Designing a nanobody against a Nostocales transcriptional regulator

How does a binder cover a surface where oily side chains lie among polar groups? The site on this target, a transcriptional regulator from Nostocales, mixes leucine, valine and phenylalanine with serine, glutamine and exposed backbone. Burying hydrocarbon is generally favorable, while taking a polar group out of water costs energy unless it finds a new partner.

The target sequence is: MPKKFTRHTPADHSSQCLQYLKRCGGSARLCNISFGLSVVQTLVNRKLVKVSNKGAGFYVELEELIS

The starting nanobody is: QVQLQESGGGLVQAGGSLRLSCAASGNISSFYGIGWYRQAPGKERELVASIFLGTATYYADSVKGRFTISRDNAKNTVYLQMNSLKPEDTAVYYCAALSSDIISFPDPREIKFDYWGQGTQVTVSS

The two are predicted to dock like this:
């Protein structure tokens, strides 16, 4: 049982955010994300999502895995 | 308290280039967005370029293809490279930063930045 490092708020919400994006088919409008910008930034830093400016606003999309 | 300081402004001939820098005092790893605004005398302040979450960029139509925004996290600095300058680009340029965690905007032009610099004058002569 590891007790030395507990990550609860940002790391836990990051996994939930990824699951939400998967349920949305891999892409969602940023304004529809119920997580904070810190969560999205964490996912970008880990290269798990990208954020893009499309004509209708910002979108968060799962990064495609290397095939 | 975060302070933003612009530098790199000045006088340049039309067709020339300048690079503006925006340095933050303190740790900006929590900044989610940085934008450059400009205001010419008698005109409203307008968003020129922004970089959001390190990757999503926005450019006003009047500067697309000529200006490039970039971020160097190691130096706590954001740059605005301005090429092919025109007299119409003459303005005071302001750096602005977003630190709020709350997502309240669908569009880059609607971001409400929390911190503002003092401004740097850019003058483009014909």

Residues are numbered sequentially along each chain, without an antibody numbering scheme. Every edit is made in the binding loops (CDRs) of the best design so far. All structures, and all judgments that binding rises, falls or holds, are computed rather than measured.

The binder's Asp101, in CDR3, rests against target Gly36 and hydrogen-bonds to the backbone of Leu37 and Ser38 and to the Ser38 side chain. Does p.Asp101Ile leave affinity intact?

Prediction: No, computed affinity drops sharply, and no reliable binding pose emerges. Isoleucine's side chain cannot accept hydrogen bonds, so the edit probably removes a polar anchor.

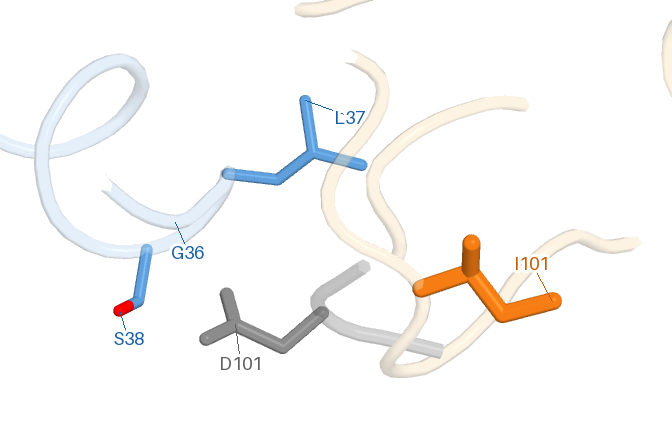
The p.Asp101Ile variant is laid onto the earlier pose, with the old side chain gray, the new one orange, and target Gly36, Leu37 and Ser38 blue. Throughout, dashed lines are the polar contacts of just the one model drawn; the description keeps to bonds found in a majority of the models.

Further along CDR3, Asp107 only grazes target Phe58. Is a design with p.Asp107Thr at least as good as the best design so far?

Prediction: Yes, it is expected to surpass it, and the edit is carried forward. Thr107 brushes target Ala56, Gly57 and Phe58, and binder Phe105 gains contact with target Leu37. Removing a charge beside this uncharged patch may help the loop settle.

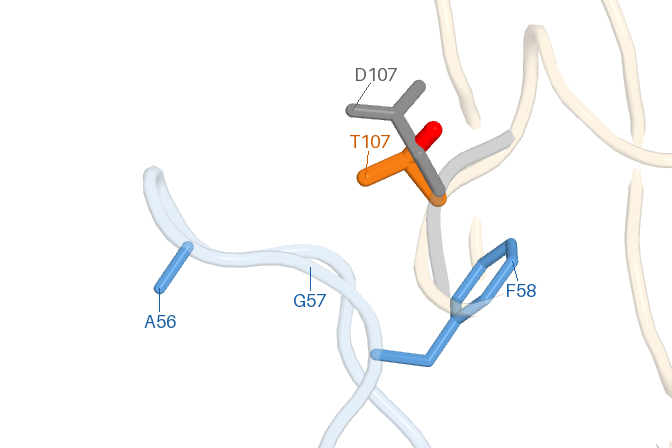
The p.Asp107Thr edit is shown beside target Ala56, Gly57 and Phe58.

Ser100 in CDR3 makes only glancing contact with target Leu37. Does p.Ser100Phe affect binding?

Prediction: It seems to, as modelled binding weakens greatly, so serine stays. The variant cannot be placed on the target with confidence. There may be too little room for an aromatic ring.

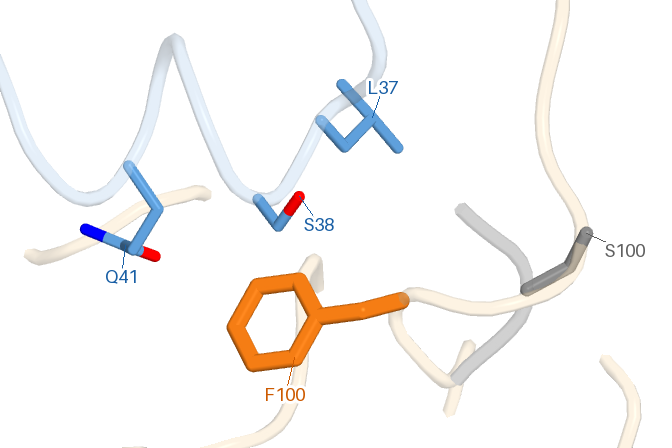
The p.Ser100Phe variant is laid onto the earlier pose near target Leu37, Ser38 and Gln41.

Pro108 in CDR3 lies against target Asn53 and Phe58. Would ordering p.Pro108Leu give you a better binder?

Prediction: No, a worse one is expected. Leu108 finds no stable contact, binder Phe105 leaves target Leu37 and Phe58, and binder Pro106 loses its backbone hydrogen bond with Phe58. Proline's rigid ring probably shapes this whole stretch.

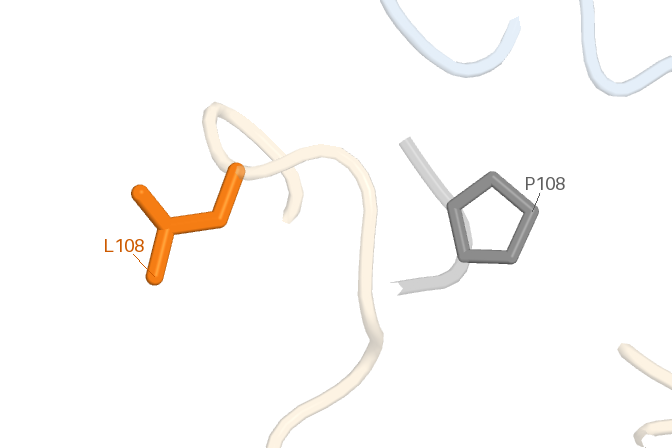
The p.Pro108Leu edit is shown with the old binder laid onto the new pose.

The next design returns to the binder's Ser100, at the fringe of target Leu37. What is the call on p.Ser100Gln: keep, cut or indifferent?

Prediction: Cut, because computed binding worsens. Gln100 still grazes Leu37, but neighboring Asp101 loses its backbone-to-backbone hydrogen bond with that target residue. A longer side chain may nudge the loop out of position.

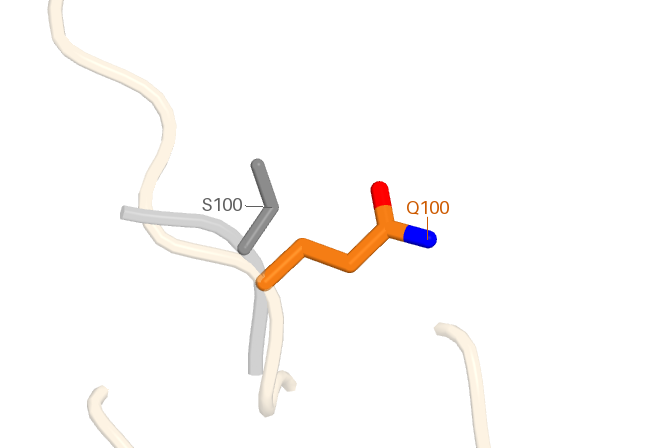
The p.Ser100Gln edit is shown with no target residue near enough to draw.

Ile103 in CDR3 nestles against target Leu30 and Leu37. Does affinity survive p.Ile103Leu intact?

Prediction: No, predicted affinity drops. Leu103 merely skims the target from Ile33 to Gly36. The backbone pairings of binder Asp101 with target Leu37 and binder Pro106 with target Phe58 disappear, as does the contact of binder Phe52 with target Val51. Leucine and isoleucine are isomers, so the position of the branch probably decides the fit.

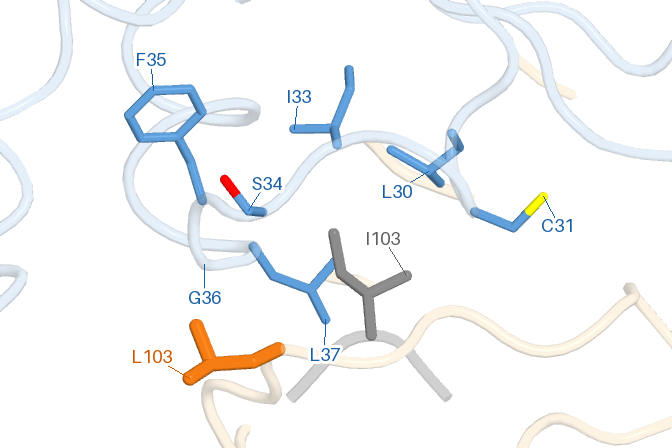
The p.Ile103Leu edit is shown with target Leu30, Cys31 and Ile33 through Leu37.

With Thr107 in place, binder Asp101 still touches target Gly36 and hydrogen-bonds to Leu37 and Ser38. Does p.Asp101Ile in this setting at least match the best design so far?

Prediction: No, it is predicted to fall far short. Again no dependable pose appears, consistent with a need for aspartate's hydrogen bonds.

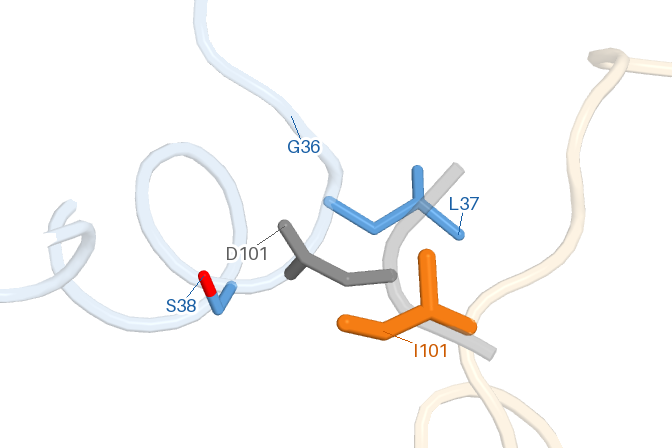
The p.Asp101Ile edit is shown beside target Gly36, Leu37 and Ser38.

In CDR1, Tyr32 leans on target Leu37, Ser38 and Gln41. Does p.Tyr32His make a difference to binding?

Prediction: Apparently so, since modelled binding weakens. His32 keeps the contacts with Leu37 and Ser38 but loses Gln41. Its smaller ring probably covers less of this target helix.

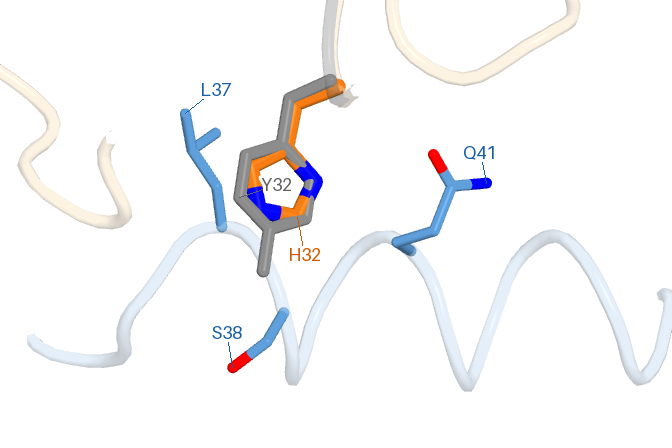
The p.Tyr32His edit is shown with target Leu37, Ser38 and Gln41.

Phe52 in CDR2 sits in a hydrophobic patch formed by target Leu30, Leu37, Val51 and Phe58. Would p.Phe52Tyr give you a better binder than you have now?

Prediction: No, a much worse one is expected. Tyr52 loses Val51. Although binder Leu53 gains target Leu30, binder Phe105 parts from Leu37 and Phe58, and binder Pro106 loses its backbone bond with Phe58. The added hydroxyl may both crowd this oily patch and be costly to bury.

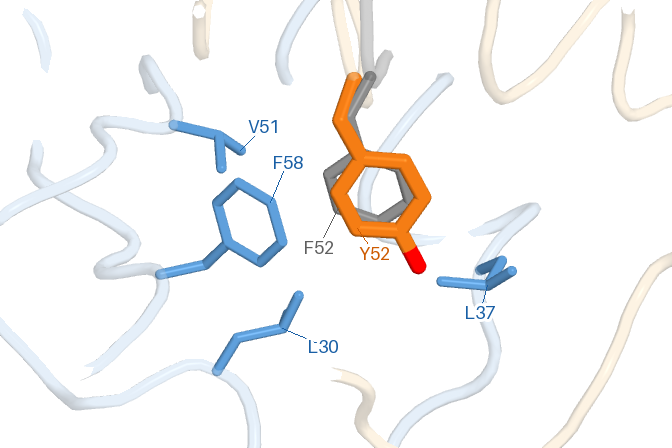
The p.Phe52Tyr edit is shown among target Leu30, Leu37, Val51 and Phe58.

The binder therefore still has Phe52 against those same hydrophobic residues. Should you keep p.Phe52Leu, cut it or be indifferent?

Prediction: Keep it, as computed binding improves, and Leu52 joins Thr107. Leu52 packs against target Phe58 alone, while binder Ile103 gains target Gly36. The shorter list of partners at position 52 does not explain the gain, but a smaller nonpolar side chain may let nearby loops seat better.

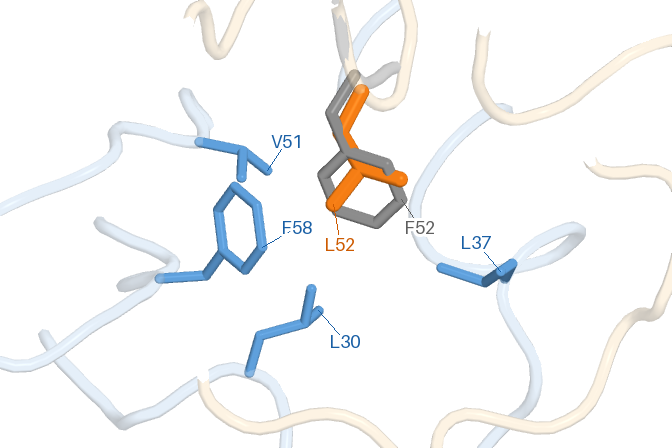
The p.Phe52Leu edit is shown among target Leu30, Leu37, Val51 and Phe58.

In this updated binder, Asp101 retains its contact with target Gly36 and its hydrogen bonds to Leu37 and Ser38. Does p.Asp101Leu preserve affinity?

Prediction: No, modelled affinity falls. Leu101 holds only the backbone-to-backbone bond with Leu37. Like isoleucine, it has no polar group to replace the carboxylate, which probably accounts for the loss.

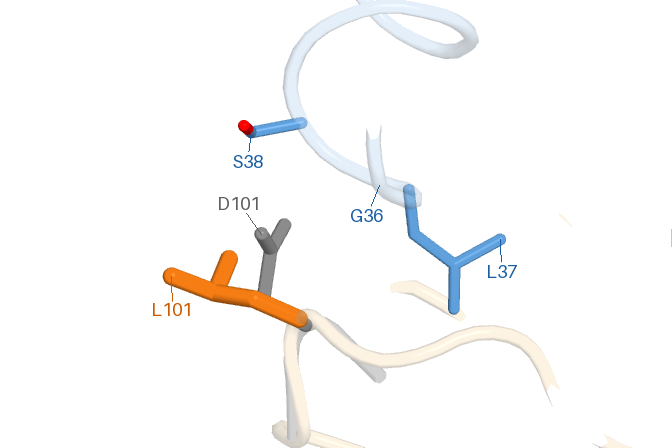
The p.Asp101Leu edit is shown beside target Gly36, Leu37 and Ser38.

The binder's Thr107 lightly touches target Ala56, Gly57 and Phe58. Is a design with the reversal p.Thr107Asp at least as good as the best design so far?

Prediction: No, it is expected to fall short, so threonine stays. Asp107 grazes only Phe58. Binder Thr55 and Pro106 lose their hydrogen bonds to the backbone of target Val51 and Phe58, respectively, and binder Pro108 leaves target Asn53. Position 107 seems to act largely through the seating of other residues.

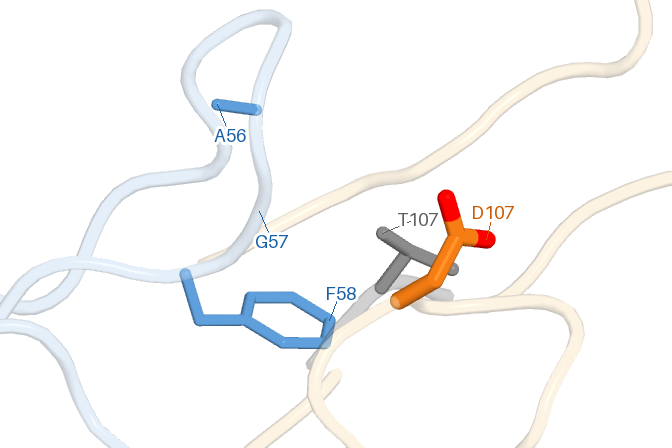
The p.Thr107Asp edit is shown with target Ala56, Gly57 and Phe58.

Ser100 in CDR3 still scarcely reaches target Leu37. Does p.Ser100Gly affect binding?

Prediction: It doesn't appear to. Computed binding is about the same, and serine is retained. Gly100 makes the same faint contact, suggesting that small size matters more here than the hydroxyl.

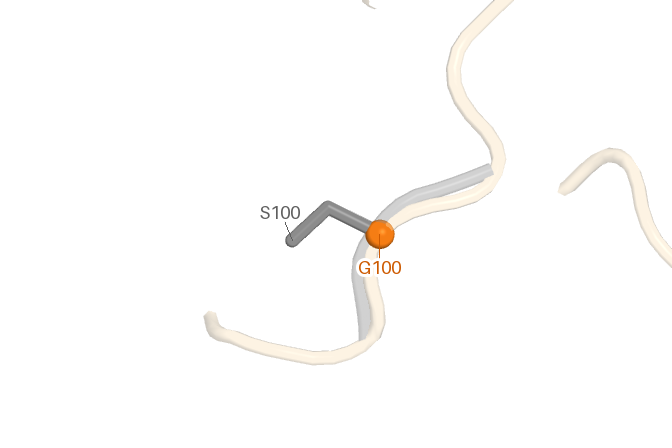
The p.Ser100Gly edit is shown with no target residue near enough to draw.

At this stage the backbone of Pro106, in CDR3, hydrogen-bonds to target Arg29 and to the backbone of Phe58. Would ordering p.Pro106Ser get you a better binder?

Prediction: Yes, a better one is expected, and the edit is carried forward. Ser106 keeps the Phe58 bond, gives up Arg29 and rests against target Cys31. A more flexible backbone may ease the fit, though the contacts alone do not settle why.

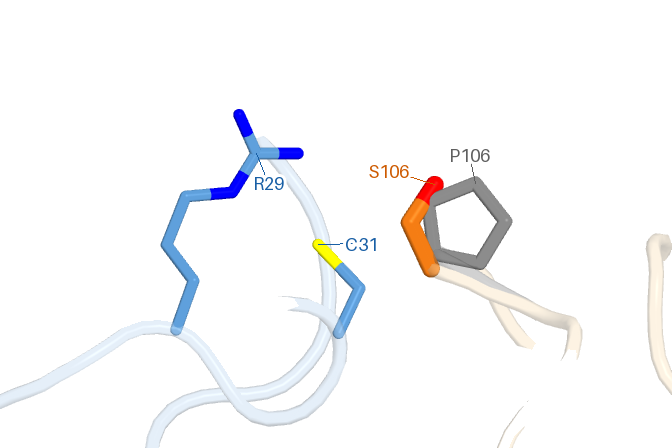
The p.Pro106Ser edit is shown beside target Arg29 and Cys31.

Ile111 in CDR3 presses against target Phe58. Is p.Ile111Ser one to keep, one to cut or a matter of indifference?

Prediction: Cut it, because modelled binding worsens greatly. Ser111 hardly reaches the ring. A small polar side chain probably leaves this hydrophobic surface poorly covered.

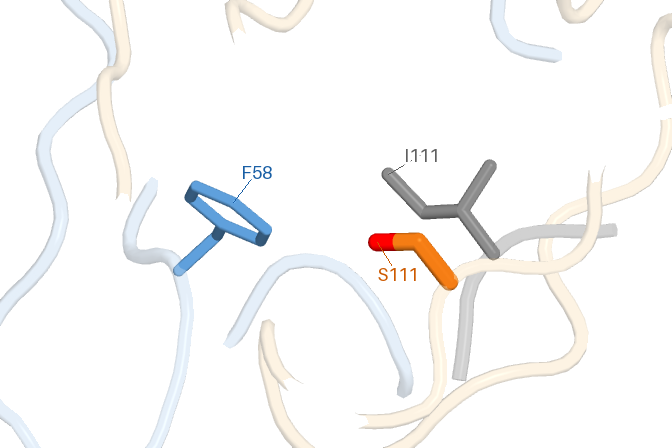
The p.Ile111Ser edit is shown next to target Phe58.

Leu52 meets the same target Phe58 from CDR2. Does p.Leu52Ile leave affinity intact?

Prediction: No, predicted affinity drops, and leucine stays. Ile52 still contacts Phe58, while binder Leu53 gains target Leu30 and binder Leu98 gains target Leu37. These contacts do not explain the loss, but branching closer to the backbone may fit less comfortably.

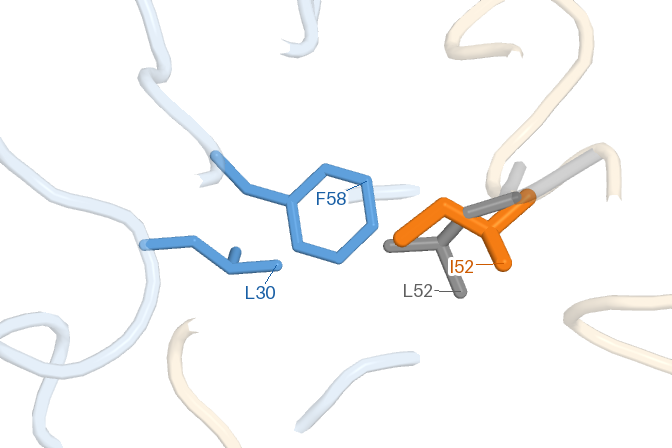
The p.Leu52Ile edit is shown with target Leu30 and Phe58.

Thr57 in CDR2 hydrogen-bonds through its backbone to target Asn53. Does p.Thr57His reach the standard of the best design so far?

Prediction: Yes, computed binding roughly matches it, though with no gain the edit is not adopted. His57 makes the same backbone bond, which probably depends little on the side chain.

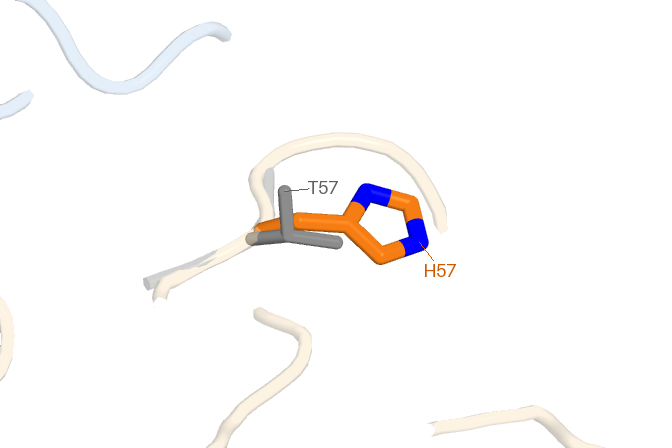
The p.Thr57His edit is shown with no target residue near enough to draw.

The best design overall combines p.Phe52Leu, p.Pro106Ser and p.Asp107Thr. It is predicted to bind far better than the starting nanobody, and its interface is modelled with confidence.

Its sequence is: QVQLQESGGGLVQAGGSLRLSCAASGNISSFYGIGWYRQAPGKERELVASILLGTATYYADSVKGRFTISRDNAKNTVYLQMNSLKPEDTAVYYCAALSSDIISFSTPREIKFDYWGQGTQVTVSS

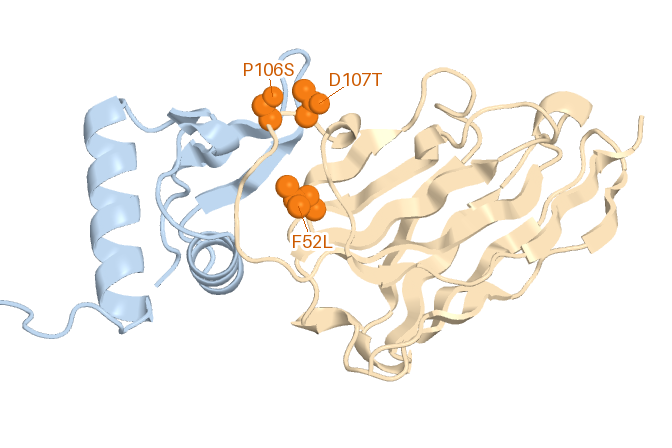
The whole final complex shows the target in pale blue and the binder in pale orange, with side chains that differ from the start as orange spheres.

What does this target want from a binder? The predictions favor well-fitted nonpolar cover over target Leu30, Leu37, Val51 and Phe58. On the binder, that means leucine at 52, isoleucine at 103 and 111, and proline at 108, with tyrosine at 32 reaching along the target helix to Gln41. Binder Leu53, Ala56 and Phe105 add to this cover, although no edit tests them.

The predictions also favor a polar anchor, binder Asp101, facing target Leu37 and Ser38, with a small serine or glycine beside it at 100. Near target Phe58, they prefer serine at binder position 106, with its backbone bond preserved, and uncharged threonine at 107. They argue against bulk at 100, hydrophobic replacements at 101, aspartate at 107, serine at 111, histidine at 32, leucine at 103 or 108, and tyrosine or isoleucine at 52. On this surface, a side chain's shape appears to matter along with its polarity.